Designing a minibinder against a bacterial SRPBCC family protein

The target is a bacterial protein of the SRPBCC family, and the sequence here may be just one domain of it: MADTVSESVKINATPEEVMAVIANLEDYPNWGGGFTGVEIVSTHDDGAAKDVAFSIATPMGKDTYEISYIWTGNDGVSWTLNNDEDGKPKSSMMKKLAGSYTLEAEGSGTKVTYELEIDPKIPMMGFMKKKAAATIVDQALNGLKKRVES

Its binding site combines two loops containing proline and methionine with the face of a nearby helix, giving a largely nonpolar surface with several lysines around it.

The starting binder is a helical miniprotein of 91 residues: LLKELLRTGIKYSDKRAKEVKNPNKKISYEFAKEIFENYLKQADNPKAQRKIYKGIYLIVEAMAGLDDIPVKGLPPEIVKVFEAAEAALNQ

Computed backbone of the complex, before any changes:
């Protein structure tokens, strides 16, 4: 995937402690890189968030989007951009969006890998899509590390 | 015409990137400038021109959104850039 960005950070906390911060979606505006709003739209049968609407600042501007989560315990989480009933993406800025956090215990800490694939509506060359994705990933990983370790 | 629209977009986005204090807005204006510059390199290719007009339209909307105003609230020179792109797309 030419537009997929993957970056990692080491966080000085257990996978359980890191995942607790990742899963606390309603707290994202208080620490997350650029998040300004969150609404849990639906839940899985076990009560974990499934469909979630976010508002976020991106290098391409403000976006309001809705994603579906799949949780894998303390191993991580993945998400994909939802479409409406007409097959149109639930995002003002993106045609496609998918991402994941993957957590691996590493010594006394956790290696967190963030993968992100975006397809913005603004026409641009692939290297620019990757630059935008890398900015989002860097802001998210740095914000997460800071929040967990504070 | 298209190149002049792009040069106006470059000048505006560059000015705003230098004026704003919010780091996220600064990054967004710098990114807008980079996109306009890339479009300028492609502007002589007839196959690219419609996509460039679409890009101009969307970027001007995004810049207005960064400042929490409608497109009509942008400086007149940028409003004209938006209107020219819109007119080109409607043909």

Every structure and outcome below is a computational prediction, and none has been measured. Mutations are always in the binder, and each trial is built on and compared with the best design so far, called the template.

1. N24I and E34N change two polar contacts on binder helix 2, where N24 hydrogen bonds to target Q139 and E34 forms a salt bridge with target K131. The modelled interaction gets weaker. I24 rests against target G33 and A57, N34 only grazes target M128 and K131, and binder S28 loses its hydrogen bond to target P59. The missing salt bridge is a plausible cause, though neither mutation is tested alone.

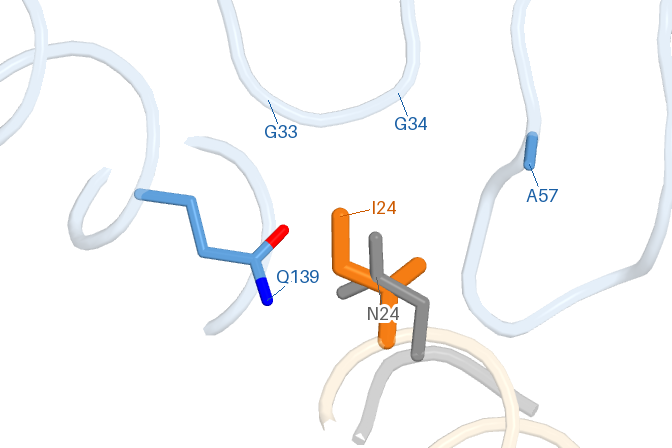
N24I beside target G33, G34, A57 and Q139, with the old side chain gray, the new one orange and target residues blue, as in all close-ups. Only one of the repeated predictions is pictured each time, with dashes for its possible hydrogen bonds; a bond that most other predictions lack is treated as absent in the text.

2. F31L, Y39I and L58F come together. F31 sits among target P59, M60, M124, M128, K131 and A132, Y39 hydrogen bonds to the backbone of target P123, and L58 lies against target K121 and I122. Predicted affinity is far lower, and the binder can no longer be placed reliably. Reshaping so much of the contact surface probably spoils the fit, but no single mutation can be blamed.

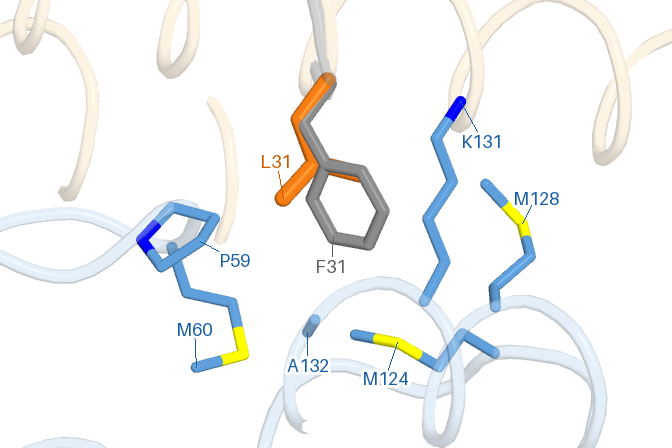
F31L overlaid on the template's pose, with target P59, M60, M124, M128, K131 and A132.

3. S13A, S28A and G55A put an alanine in each of three helices. S13 has no lasting target contact, S28 hydrogen bonds to the backbone of target T58 and P59, and G55 brushes target P123. The result is a weaker modelled interaction. A28 trades its hydrogen bonds for nonpolar contact with target P59, while A55 just reaches target I122 and P123. Binder I27, Y39 and K54 gain contacts, and I35 loses target M128. These mixed shifts do not single out a cause.

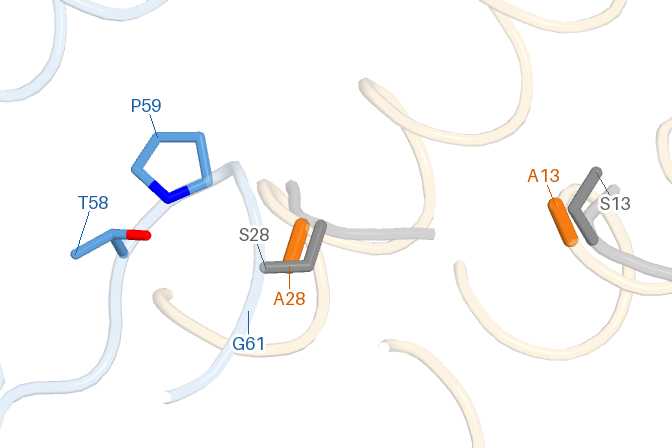
S28A and S13A, with target T58, P59 and G61.

4. Y39E alone replaces the tyrosine that hydrogen bonds to the backbone of target P123. Predicted affinity drops sharply, with no dependable bound arrangement. A proline backbone offers only a carbonyl acceptor, to which tyrosine can donate a hydrogen bond and charged glutamate cannot. Losing the ring beside a nonpolar loop may add to the cost.

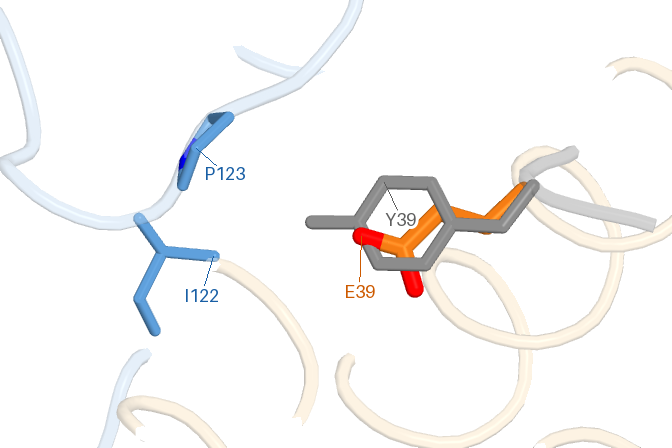
Y39E next to target I122 and P123.

5. F31Y adds a hydroxyl to the ring lodged between the target's two loops and its helix. The modelled interaction gets much weaker. Y31 keeps target M124, M128, K131 and A132 and even hydrogen bonds to the M128 backbone, but it loses P59 and M60. The pocket seems to suit a wholly nonpolar ring, and the new bond apparently cannot repay the lost packing.

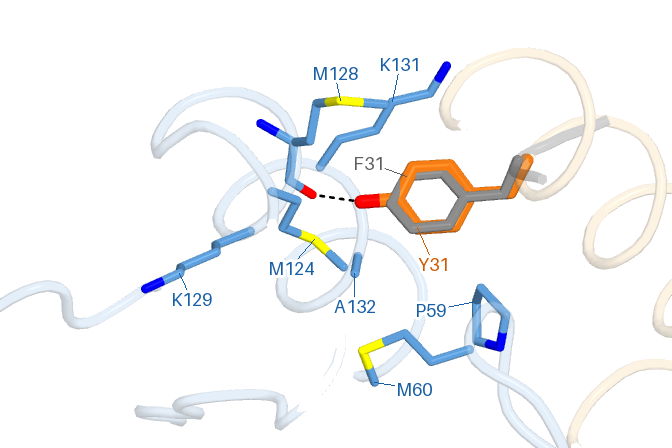
F31Y among target P59, M60, M124, M128, K129, K131 and A132.

6. S28A returns, now with K47E. S28 bonds to the backbone of target T58 and P59, while K47 has no persistent partner on the target. Predicted affinity is essentially unchanged, so the starting design remains the template. Binder A28 and I27 settle against target P59, and binder L66 against target G61. This packing may offset the lost hydrogen bonds, which suggests that S28A alone does not account for trial 3.

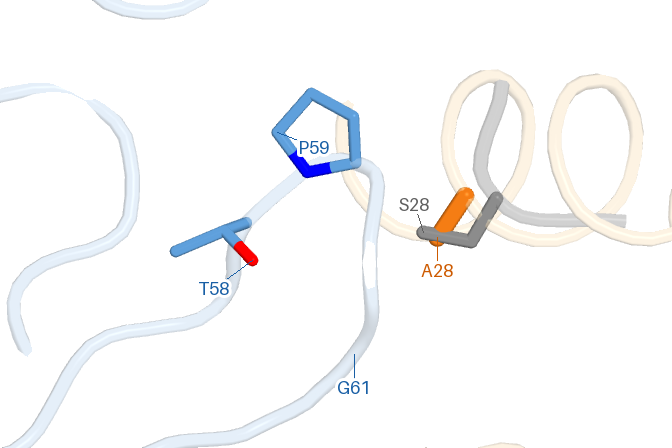
S28A beside target T58, P59 and G61.

7. N38T alters a helix 2 residue lying against target M125 and M128. The modelled interaction gets stronger, and this variant becomes the template. T38 now contacts target F127, although binder I35 loses its packing against target M128. Threonine's methyl group probably suits this aromatic and methionine-rich patch better than a polar amide does.

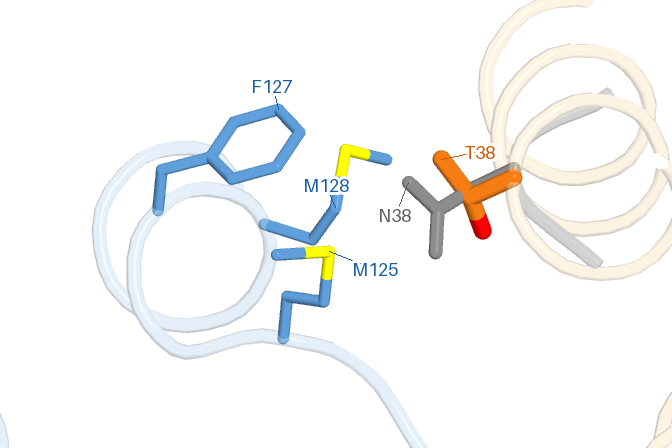
N38T with target M125, F127 and M128.

8. S28K, L58K and L66V are combined. S28 bonds to the backbone of target T58 and P59, L58 leans on target I122, and L66 skims target G61. Predicted affinity is much lower, and no reliable complex emerges. Likely liabilities are a long lysine where serine fits close against a loop, and a charge where leucine covers a hydrophobic side chain.

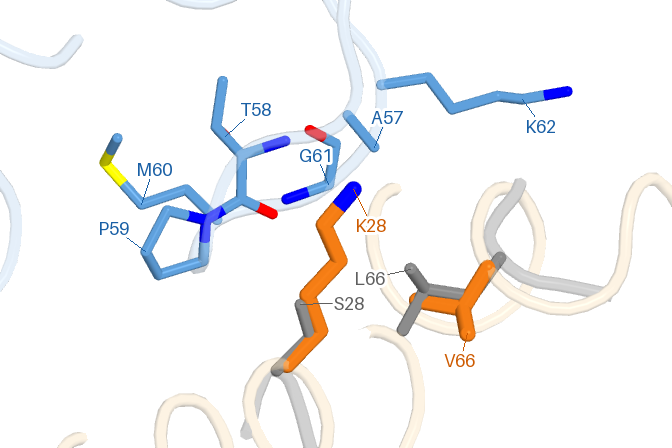
S28K and L66V overlaid on the template's pose, with target A57 through K62.

9. Y39K and L58V change the tyrosine bonded to target P123 and the leucine touching target I122. Here the modelled interaction weakens greatly. The binder's placement is uncertain, so there are no new contacts to interpret. Flexible lysine and shorter valine may both hold this target loop poorly.

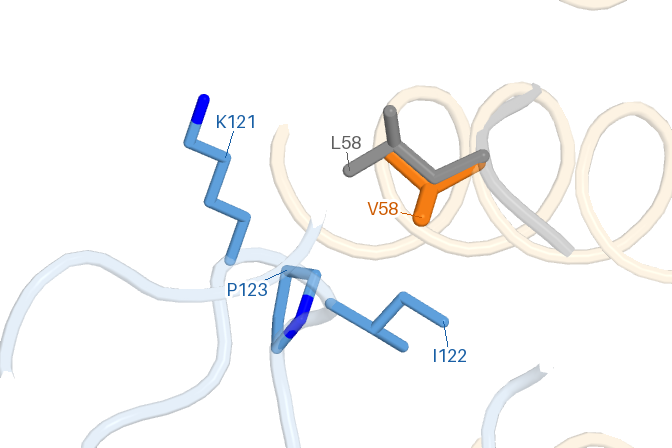
L58V overlaid on the template's pose, with target K121, I122 and P123.

10. N24F and K25S alter neighbours, of which N24 hydrogen bonds to target Q139 and K25 makes no stable contact. Predicted affinity is higher, and both mutations join the template. F24 spreads across target G33, G34, A57 and Q139. Glycine and alanine leave a shallow surface that a flat ring can cover, so F24 is the likelier contributor, though K25S is not ruled out.

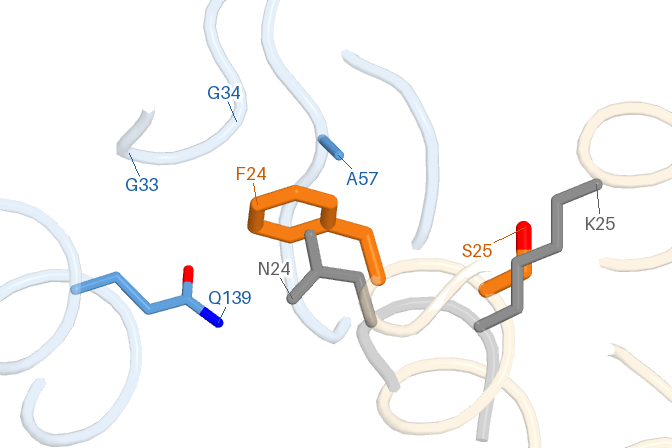
N24F and K25S, with target G33, G34, A57 and Q139.

11. V60T in helix 3 is paired with G73D in a loop, and neither original residue contacts the target consistently. The modelled interaction becomes far weaker. The new residues also stay off the target, while binder S28 exchanges its hydrogen bond to target P59 for simple packing. That small shift hardly explains the loss, so the cause may lie within the binder's fold.

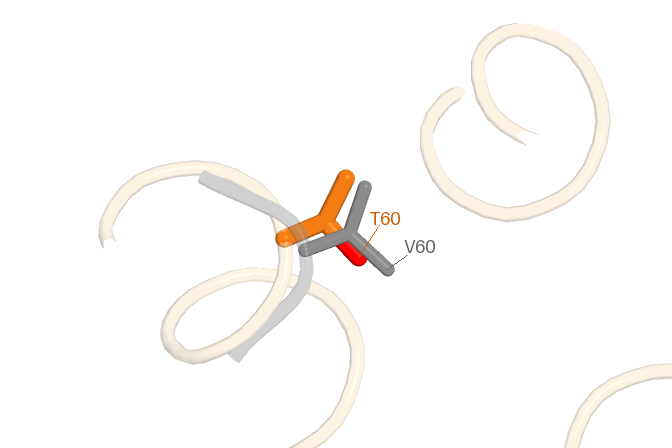
V60T, with no target residue near enough to draw.

12. V60T is now made alone, at the same position away from the interface. Predicted affinity again falls a long way. T60 makes no lasting target contact, but binder I27 loses target P59. Threonine resembles valine in shape while being more polar, so it may disturb the internal packing that positions the helices.

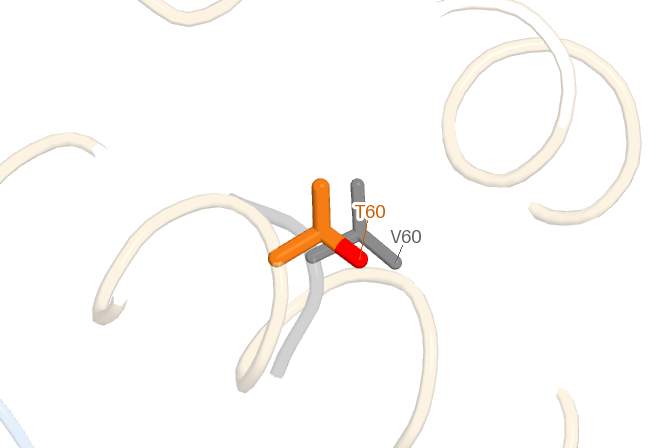
V60T in the binder, with no target residue in drawing range.

13. G73D alone changes the loop glycine, which has no regular target partner. The modelled interaction gets weaker, though less so than with V60T. D73 stays off the target, and binder K54 loses contact with target P123. Glycine may allow a loop conformation that aspartate adopts less readily.

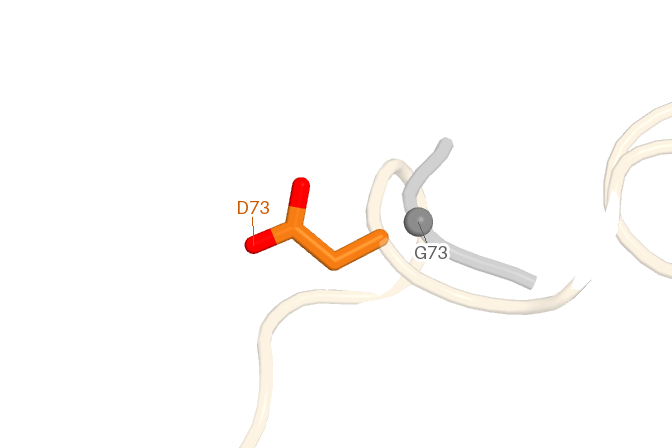
G73D, with no target residue close enough to show.

14. E30K, I35L and V60T are made together. Of the original residues, only I35 reaches the target, lightly touching I122, P123, M124 and M128. Predicted affinity stays about level, and the template is kept. L35 fits against target M124 and M128, while K30 and T60 make no sustained contact. Since V60T alone is so costly, something here appears to compensate, most plausibly the leucine.

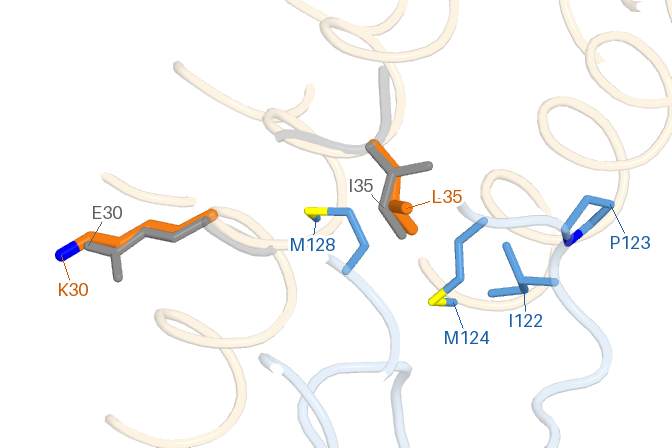
I35L and E30K, with target I122, P123, M124 and M128.

15. D14E, I35L and D67E are all conservative changes. D14 and D67 lack steady target partners, and I35 only skims the patch around target M124. The modelled interaction strengthens, and all three mutations enter the template. L35 again nestles against target M124 and M128, while both glutamates stay clear. Leucine's branching probably reaches the methionines better, in line with trial 14, but glutamate also favors helices more than aspartate does and may contribute.

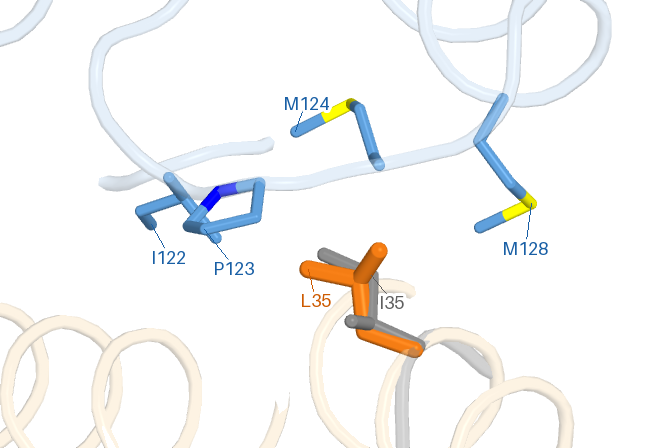
I35L beside target I122, P123, M124 and M128.

16. S28D, K51V and D68K each alter charge. S28 bonds to the backbone of target T58 and P59, K51 grazes target P123, and D68 forms a salt bridge with target K62. Predicted affinity is far lower, and the binder finds no well-defined position. Aspartate cannot donate serine's hydrogen bond, and K68 would probably repel target K62, but the effects cannot be separated.

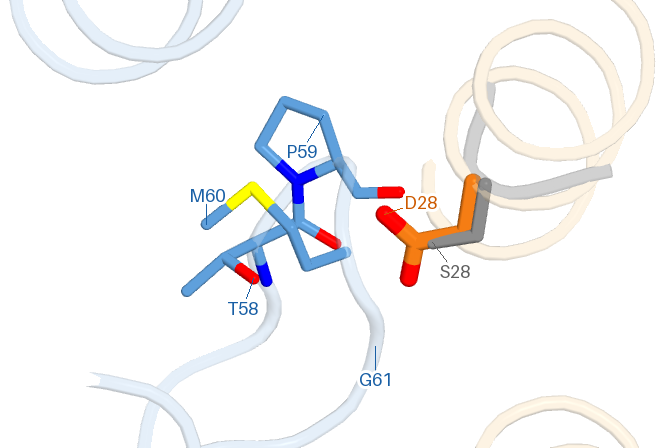
S28D overlaid on the template's pose, with target T58, P59, M60 and G61.

The best design is the one from trial 15, carrying D14E, N24F, K25S, I35L, N38T and D67E. Its predicted affinity is far higher than that of the starting binder, and its interface is modelled with confidence.

Its sequence is: LLKELLRTGIKYSEKRAKEVKNPFSKISYEFAKELFETYLKQADNPKAQRKIYKGIYLIVEAMAGLEDIPVKGLPPEIVKVFEAAEAALNQ

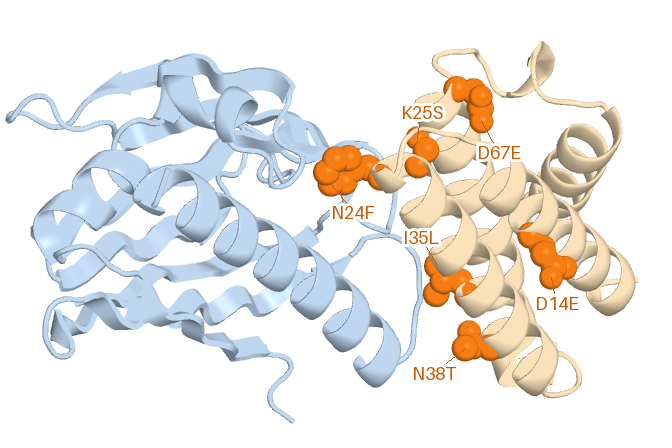
The final complex, with the target pale blue, the binder pale orange and the side chains that differ from the start as orange spheres.

Against this target, the predictions favor a mostly nonpolar face on binder helix 2, centred on phenylalanine at 31 between the target's loops and helix. Around it they favor threonine at 38 against target F127 and M128, leucine at 35 against target M124 and M128, and phenylalanine at 24 over target G33, G34 and A57. Of these three, only the threonine's benefit is shown in isolation. On binder helix 3, L58 and I59 supply hydrophobic cover for target I122.

The favored polar contacts are binder Y39 to the backbone of target P123, and salt bridges from binder E34 and D68 to target K131 and K62, respectively, although neither bridge is tested alone. Binder position 28 appears to need a small, uncharged side chain, with serine retained and alanine tolerated in one combination.

The clearest things to avoid in the binder are tyrosine at 31 and glutamate at 39, while combined mutations also argue against charge at 28 and against replacing L58. Away from the interface, the predictions favor keeping V60 and G73, probably because they support the fold that presents the binding face.